The target is a DUF503 domain-containing protein from a Thermotogota bacterium.

Target sequence: MWGVSMALGYGTLQLRLFGISSLKEKRSITKSLLNDIRKRFNVSVIESGSNDSKLILEISYAIVARTRAEVDSISDSLVRFIEDFKGYQIVSERRESW

Starting antibody Fv, with each chain numbered sequentially: VH: QVQLVQSGAEVKKPGSSVKVSCKASGGDADLGMISWVRQAPGQGLEWMGWILDGNVLTNYAQKFQGRVIITADESSNTAYMELNSLKSEDTAVYYCAKENVTLEYIGGKLELVLKIIWGQGTMVTVSS VL: DIVLTQTPLSLPVSLGDQASISCRSSQSLLGSNGNTNFHWYLQKPGQSPKLLIYKVSNRASGVPDRFSGSGSGTDFTLKISRVEAEDLGVYFCSQTTRSATITFGAGTKLELK

Predicted starting complex, target first:
Amino acid sequence: MWGVSMALGYGTLQLRLFGISSLKEKRSITKSLLNDIRKRFNVSVIESGSNDSKLILEISYAIVARTRAEVDSISDSLVRFIEDFKGYQIVSERRESW
Amino acid sequence: QVQLVQSGAEVKKPGSSVKVSCKASGGDADLGMISWVRQAPGQGLEWMGWILDGNVLTNYAQKFQGRVIITADESSNTAYMELNSLKSEDTAVYYCAKENVTLEYIGGKLELVLKIIWGQGTMVTVSS
Amino acid sequence: DIVLTQTPLSLPVSLGDQASISCRSSQSLLGSNGNTNFHWYLQKPGQSPKLLIYKVSNRASGVPDRFSGSGSGTDFTLKISRVEAEDLGVYFCSQTTRSATITFGAGTKLELK
Repeated sequence: MWGVSMALGYGTLQLRLFGISSLKEKRSITKSLLNDIRKRFNVSVIESGSNDSKLILEISYAIVARTRAEVDSISDSLVRFIEDFKGYQIVSERRESW
Repeated sequence: QVQLVQSGAEVKKPGSSVKVSCKASGGDADLGMISWVRQAPGQGLEWMGWILDGNVLTNYAQKFQGRVIITADESSNTAYMELNSLKSEDTAVYYCAKENVTLEYIGGKLELVLKIIWGQGTMVTVSS
Repeated sequence: DIVLTQTPLSLPVSLGDQASISCRSSQSLLGSNGNTNFHWYLQKPGQSPKLLIYKVSNRASGVPDRFSGSGSGTDFTLKISRVEAEDLGVYFCSQTTRSATITFGAGTKLELK
């Protein structure tokens, strides 16, 4: 049994998309966003819902870190990275950590 | 230009329900995101909830959770707000509002510009 | 659970005065200027509210440059450099959280002395 030196976190974001005319265009933007997140953050991230919507992108991510404070810090940094882009607006955020 | 036209004024008894409609027309007539905001006489603005992408996502203010139902009919580009178990404190003007995001050239760059379109308001009076 | 506190609640002015309205958030709002979903509205007598300033400092379409917004974190300010008659009414601040909950300040009535 491992000690208390490890924490887990996950979060889900629902993003309102602007300027998307097709699901093909959404998939391209989604792929780009997920790749950018993976390059900058040590997280596991997927599109987790709303796949048939041109207006809504749902992404979910998971984090392993040494402490809950570190999980929260990584989550905050990730959300700020997402917020810097003009092409979408966060309309739902949920997160948990252990 | 997008316009939001709401249903007419209503007088209701305590314990009953009201359903206010909000029809989007003109311009880009899809509903997008519609918020409902009320204003009691002489008071400030109070957010009740919103609906996004037709009936895909809704969010309600905690105060109204369990009493408010927000829906949409995409075929008529109409959103609805139903408030149940009415009390005299629910006497207010009820507004719908739409976030309309456009792309405009500003200084030679394409920028996202936020506009908020408000309905004319619907007076709901709750009296015995 | 974010509360916006506006001060003052009533602001009597003369035409041509500079006016300043404050809005304080009970929690630090996310993002810096331009990335914070903090807005100002004006409601003139007998009218629906209208968007005045969005994302702290951006003037909505048709809003004169005598209006400016600023602030970050918990403290936000709307300034009017020279008040005109058409500026009279009630000013509301608002914010939107990442959980998409929206709150308004109680309003500031800008009125003639």

Every structure and binding outcome here was predicted by computation, and none was measured.

## Candidate 1

With leucine in place of heavy-chain Trp50, phenylalanine in place of Leu57 and tryptophan in place of Val101, the antibody was a far weaker predicted binder. The original residues had rested against the target's Val91, Gln14, Ile56 and Phe18. No reliable pose emerged, leaving the responsible mutation unclear.

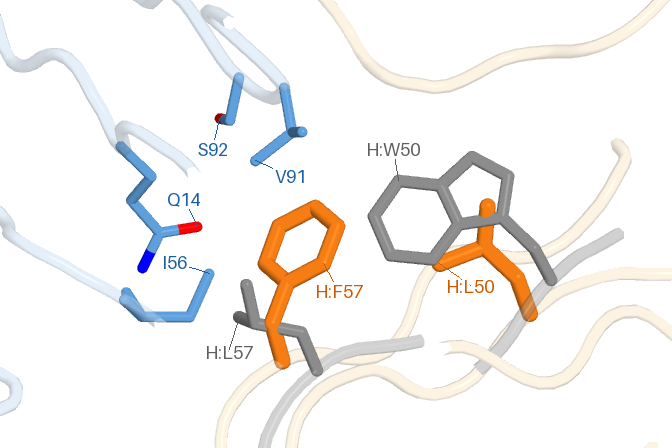
Heavy-chain Phe57 and Leu50 near the target's Gln14, Ile56 and Val91, with old side chains gray, new ones orange and target residues blue. The close-ups each come from a single predicted structure, whose polar contacts are dashed; only those that persist from model to model count as bonds in the text.

## Candidate 2

Next came glutamine in place of heavy-chain Leu52 and serine in place of Leu112. The predicted verdict was severely impaired binding. Leu52 had lain against the target's Arg16 and Ile56, and Leu112 against Phe18. Losing two hydrophobic side chains may have been costly, but the complex could not be modelled confidently.

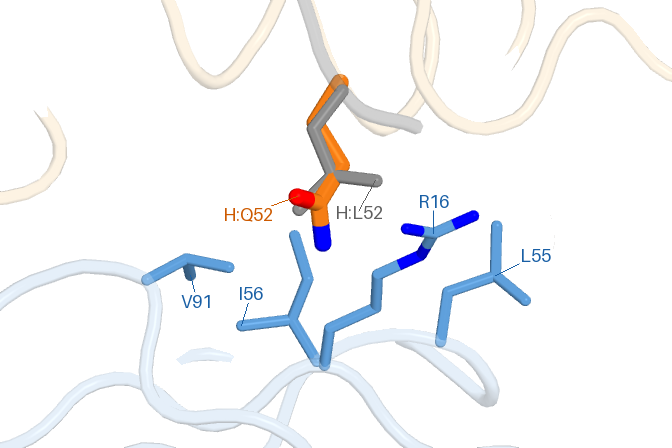
Heavy-chain Gln52, overlaid on the earlier pose, near the target's Arg16, Leu55 and Ile56.

## Candidate 3

When serine went in place of heavy-chain Trp50, valine in place of Asp53 and aspartate in place of Val56, predicted affinity fell sharply. No dependable pose resulted. Valine cannot reproduce Asp53's hydrogen bond to the target's Ser53, and the other mutations put polar groups where the target's Val91 and Ile56 had met hydrophobic partners.

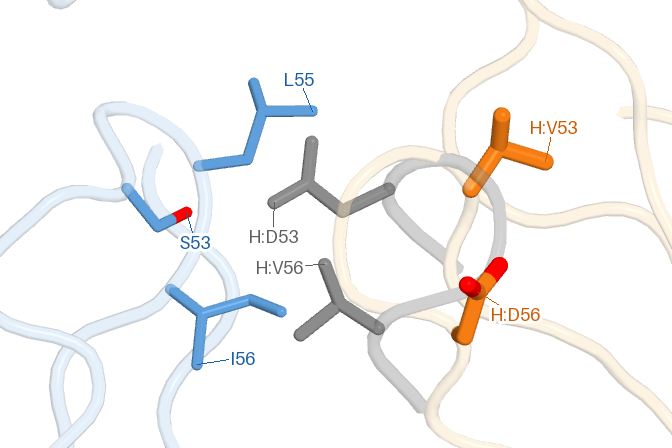
Heavy-chain Val53 and Asp56, overlaid on the earlier pose, near the target's Ser53, Leu55 and Ile56.

## Candidate 4

The binder received glutamine in place of heavy-chain Asp53 and valine in place of Leu112, and its predicted affinity plunged. Glutamine might be too long for Asp53's spot by the target's Ser53, or valine too short to reach the target's Phe18. The pose was too uncertain to tell.

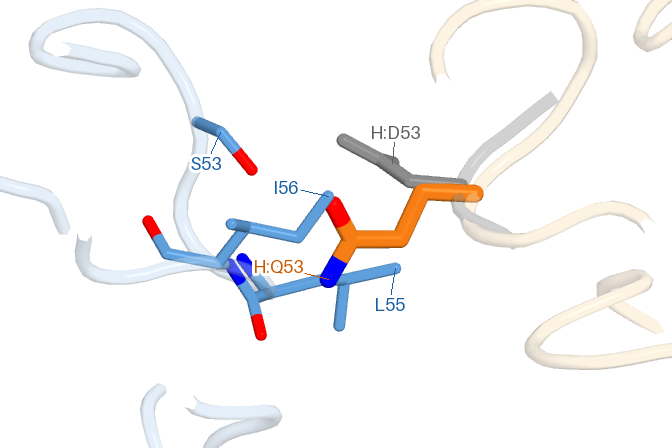
Heavy-chain Gln53, overlaid on the earlier pose, near the target's Ser53, Leu55 and Ile56.

## Candidate 5

Introducing proline in place of heavy-chain Leu57 and lysine in place of light-chain Arg98 greatly decreased predicted affinity. Arg98 had formed salt bridges with the target's Glu83 and Glu93. Lysine keeps the charge but offers fewer hydrogen bonds, while proline could distort the loop beside the target's Ile56. Neither idea could be checked without a credible pose.

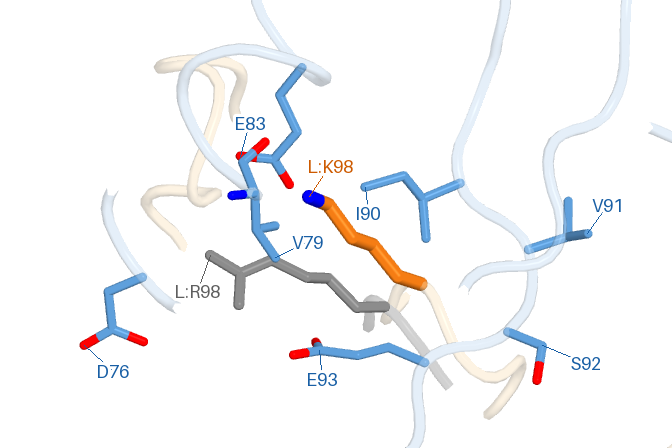
Light-chain Lys98, overlaid on the earlier pose, near the target's Val79, Glu83, Ile90 and Glu93.

## Candidate 6

Relative to the current lead, valine in place of heavy-chain Asp53 and arginine in place of light-chain Asn35 made the predicted interaction much weaker. Asn35 had only grazed the target's Glu83 and Asp84. Arginine might seem suited to those acids, but here it came with the removal of Asp53's hydrogen-bonding group, and the binder could not be placed reliably.

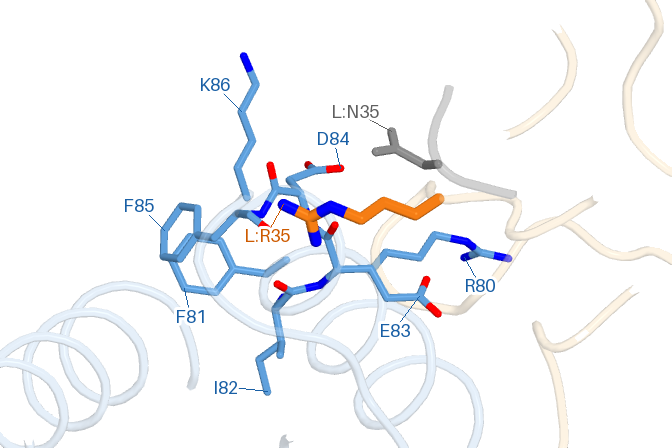
Light-chain Arg35, overlaid on the earlier pose, near the target's Arg80, Glu83 and Asp84.

## Candidate 7

The variant with leucine in place of heavy-chain Glu99, methionine in place of light-chain Leu30 and aspartate in place of light-chain Ser99 was a far weaker predicted binder. Its pose was uncertain. Both light-chain residues had been marginal contacts, whereas Glu99 had held the target's Arg16 through a backbone hydrogen bond and a salt bridge, making its lost charge a plausible cause.

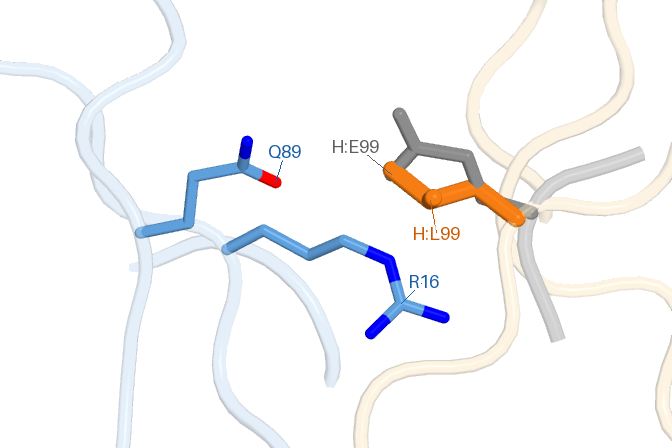
Heavy-chain Leu99 near the target's Arg16 and Gln89.

## Candidate 8

For tyrosine in place of heavy-chain Asp53 and threonine in place of Glu99, the predicted verdict was a badly impaired binder. No convincing pose appeared. The mutations removed two acidic groups that had engaged the target's Ser53 and Arg16. The starting design remained the current lead.

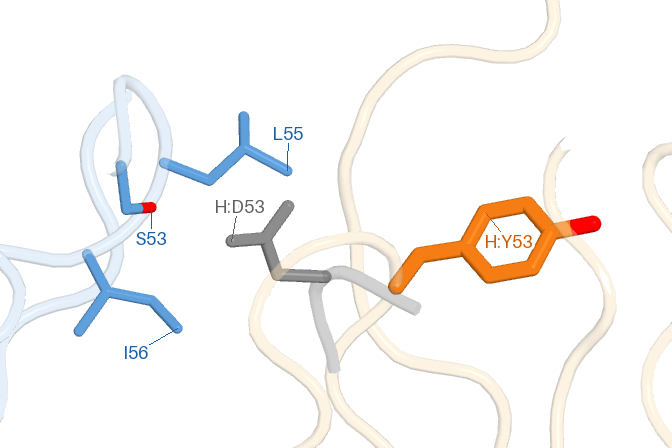
Heavy-chain Tyr53, overlaid on the earlier pose, near the target's Ser53, Leu55 and Ile56.

## Candidate 9

With phenylalanine in place of heavy-chain Met33, glutamine in place of heavy-chain Leu112 and leucine in place of light-chain Gly31, predicted affinity rose. Phe33 kept methionine's contact with the target's Arg16, and Leu31 gained one with Glu83. Gln112 still met the target's Phe18 but also hydrogen-bonded to the backbone of Lys86, which leucine's side chain cannot do. Any of these could have helped, and all three mutations were carried forward in the new lead.

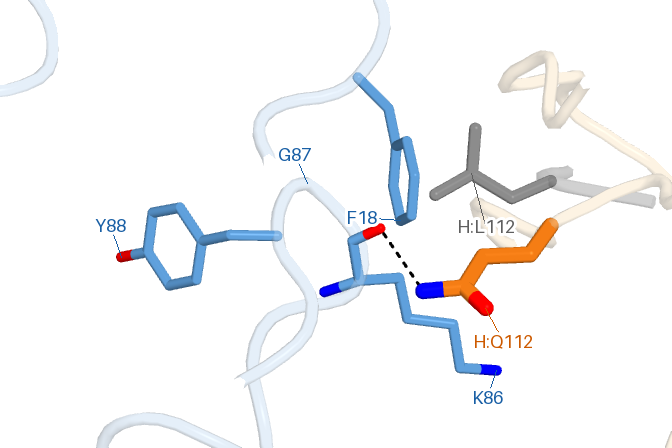
Heavy-chain Gln112 near the target's Phe18, Lys86, Gly87 and Tyr88.

## Candidate 10

The light chain received serine in place of Gly34 and asparagine in place of Ser99, and predicted affinity rose. Position 34 made no lasting target contact either way. Ser99 had only brushed the target's Val91 and Ser92, but the longer Asn99 hydrogen-bonded to the backbone of Glu93, the likelier source of the gain. This candidate became the current lead.

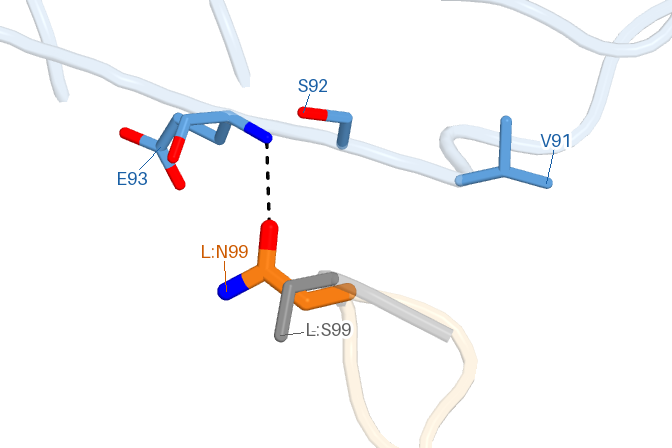
Light-chain Asn99 near the target's Val91, Ser92 and Glu93.

## Candidate 11

Introducing arginine in place of heavy-chain Phe33 and phenylalanine in place of Leu52 decreased predicted affinity. Arg33 left the target's Arg16 for the backbone of Val91, while Phe52 traded the target's Leu55 for Val91. Heavy-chain Glu99 lost both its bonds to Arg16, perhaps because a second positive charge nearby disrupted the pairing.

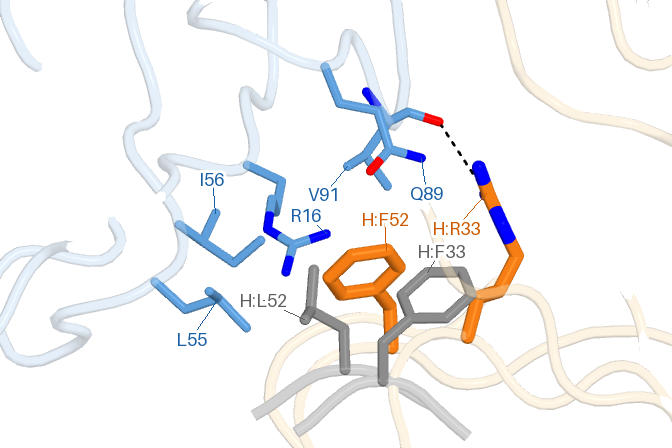
Heavy-chain Phe52 and Arg33 near the target's Arg16, Leu55, Ile56 and Val91.

## Candidate 12

Relative to the current lead, aspartate in place of heavy-chain Val101 and methionine in place of light-chain Ala100 made the predicted interaction far weaker. Both kept their old contacts, with Asp101 adding a salt bridge to the target's Arg16 and Met100 reaching its Gln89. However, heavy-chain Gln112 lost its hydrogen bond and Leu52 slipped off the target's Leu55. These changes hardly explain so large a drop.

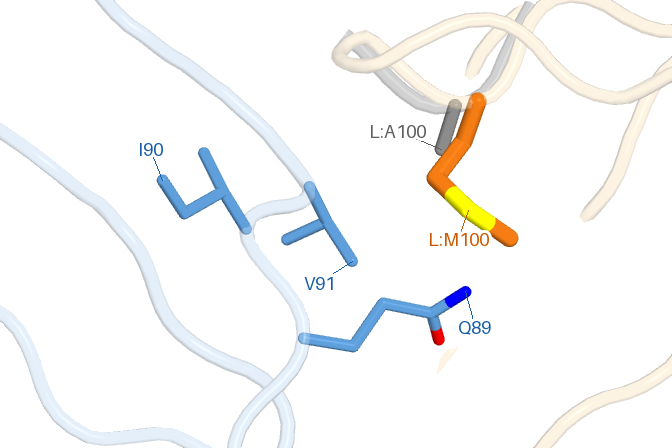
Light-chain Met100 near the target's Gln89, Ile90 and Val91.

## Candidate 13

With lysine in place of heavy-chain Thr58, glutamine in place of Val101 and tyrosine in place of Thr102, the antibody was a weaker predicted binder. Positions 58 and 102 stayed clear of the target. Gln101 still touched the target's Phe18, but heavy-chain Leu103 shifted from that ring to Gly87, and Gln112 lost its hydrogen bond, suggesting a disturbed loop.

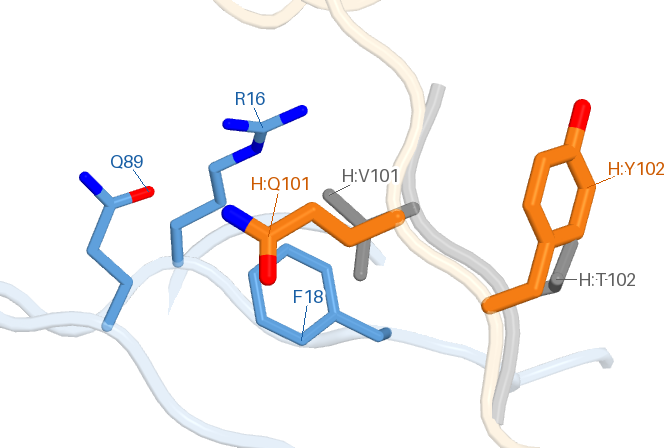
Heavy-chain Gln101 and Tyr102 near the target's Arg16, Phe18 and Gln89.

## Candidate 14

This candidate carried glutamine in place of heavy-chain Val101, valine in place of light-chain Leu30 and proline in place of light-chain Asn33. The predicted verdict was impaired binding. Pro33 exchanged a hydrogen bond to the target's Glu83 backbone for contacts with Arg80 and Asp84, though light-chain Ser32 took up a similar bond. Position 30 remained out of contact. Again Gln101 stayed on the target's Phe18 while heavy-chain Leu103 left it.

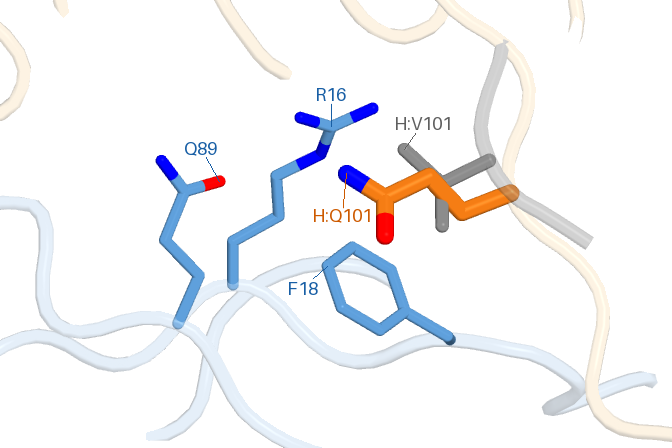
Heavy-chain Gln101 near the target's Arg16, Phe18 and Gln89.

## Candidate 15

When proline went in place of light-chain Asn33 and threonine in place of Ile102, predicted affinity roughly held. Neither new residue kept in touch with the target, so Asn33's hydrogen bond to the target's Glu83 appeared dispensable. That cast more suspicion on heavy-chain Gln101 in the previous candidate. The current lead was retained.

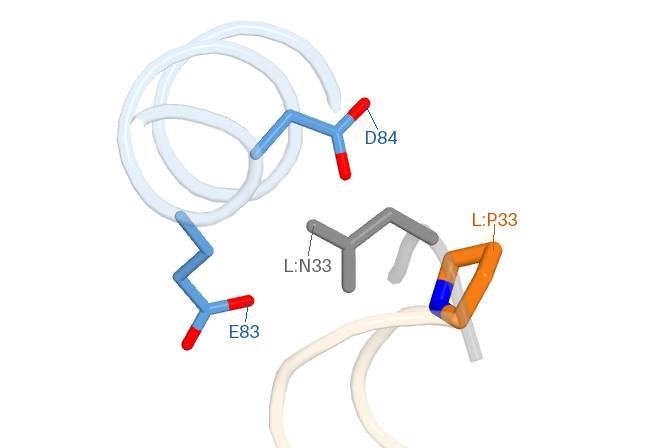
Light-chain Pro33 near the target's Glu83 and Asp84.

## Candidate 16

The binder received glutamine in place of heavy-chain Leu103 and serine in place of light-chain Asn99, and its predicted affinity fell steeply. Gln103 gave up the target's Phe18 and merely skimmed Lys86 and Gly87. Returning to Ser99 erased the hydrogen bond to the target's Glu93. Both losses may have mattered.

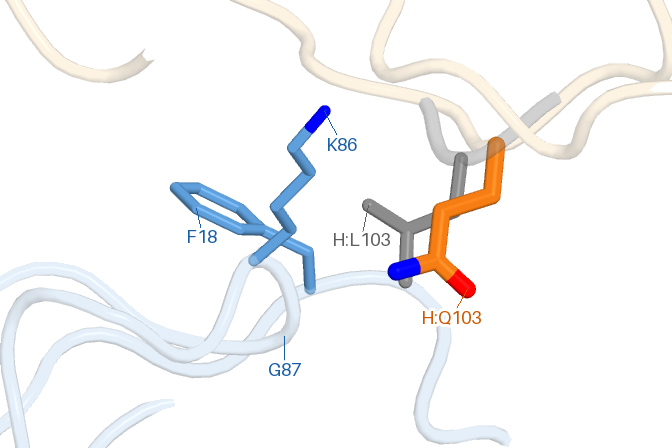
Heavy-chain Gln103 near the target's Phe18, Lys86 and Gly87.

## Candidate 17

Introducing tyrosine in place of heavy-chain Leu103 and arginine in place of light-chain Asn35 greatly decreased predicted affinity. Tyrosine may not have fitted leucine's space beside the target's Phe18, or arginine may have crowded the edge near its Glu83. With no trustworthy pose, both remained guesses.

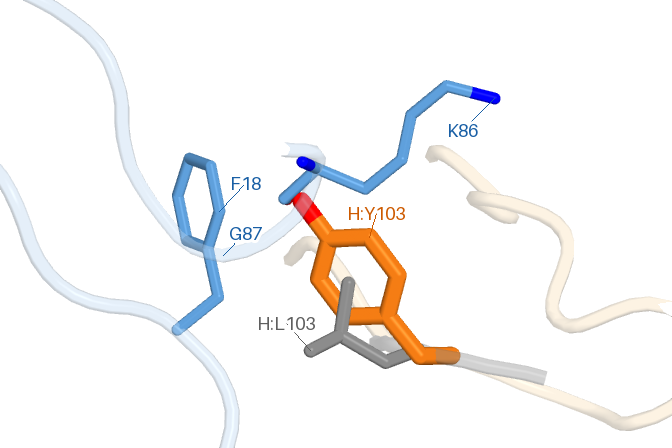
Heavy-chain Tyr103, overlaid on the earlier pose, near the target's Phe18, Lys86 and Gly87.

## Candidate 18

Relative to the current lead, isoleucine in place of heavy-chain Asn100, glutamine in place of heavy-chain Val101 and methionine in place of light-chain Asn37 made the predicted interaction weaker. Ile100 and Met37 scarcely reached the target. Gln101 added a hydrogen bond to the target's Gln89, yet heavy-chain Leu103 left Phe18, as in every candidate with this glutamine. The longer side chain may have displaced it.

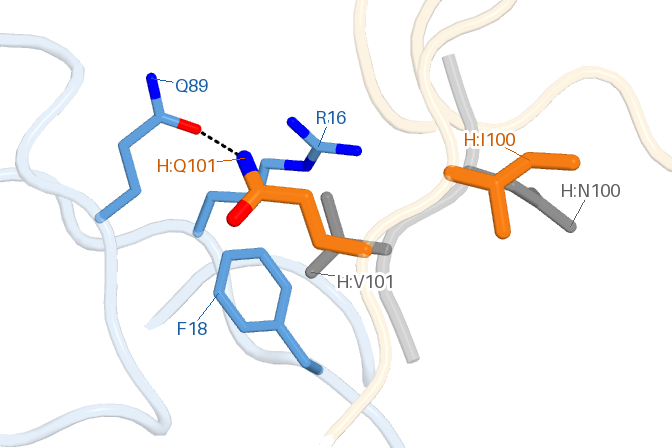
Heavy-chain Gln101 and Ile100 near the target's Arg16, Phe18 and Gln89.

## What the target wants

Candidate 10 was the best design overall, predicted to bind far better than the start, with a moderately confident interface. It carried heavy-chain Phe33 and Gln112 and light-chain Leu31, Ser34 and Asn99.

Final sequence: VH: QVQLVQSGAEVKKPGSSVKVSCKASGGDADLGFISWVRQAPGQGLEWMGWILDGNVLTNYAQKFQGRVIITADESSNTAYMELNSLKSEDTAVYYCAKENVTLEYIGGKLEQVLKIIWGQGTMVTVSS VL: DIVLTQTPLSLPVSLGDQASISCRSSQSLLLSNSNTNFHWYLQKPGQSPKLLIYKVSNRASGVPDRFSGSGSGTDFTLKISRVEAEDLGVYFCSQTTRNATITFGAGTKLELK

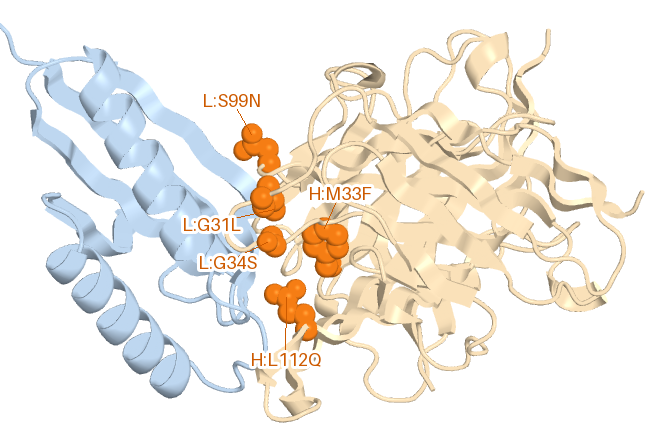
The final complex, with the target pale blue, the binder pale orange and the mutated side chains as orange spheres.

On the heavy chain, the predictions favor aliphatic Val101 and Leu103 against the target's Phe18, with Gln112 both touching that ring and bonding to the Lys86 backbone. Acidic Glu99 and Glu111 pair with the target's Arg16 and Lys86, and Phe33 lies against Arg16. Hydrophobic Trp50, Leu52, Val56 and Leu57 cover the target's Val91 and Ile56, while the short, polar Asp53 meets its Ser53.

On the light chain, they favor positively charged Arg98 at the target's Glu83, Asn99 bonding to its Glu93 backbone, and small Ala100 against its Val91.

Most mutations were tested together, so individual blame is tentative. Still, the predictions argue against replacing heavy-chain Asp53, Glu99 or Leu103, placing polar residues at heavy-chain 101, or using arginine at heavy-chain 33 or light-chain 35. They favor new contacts that leave those around the target's Arg16 and Phe18 intact.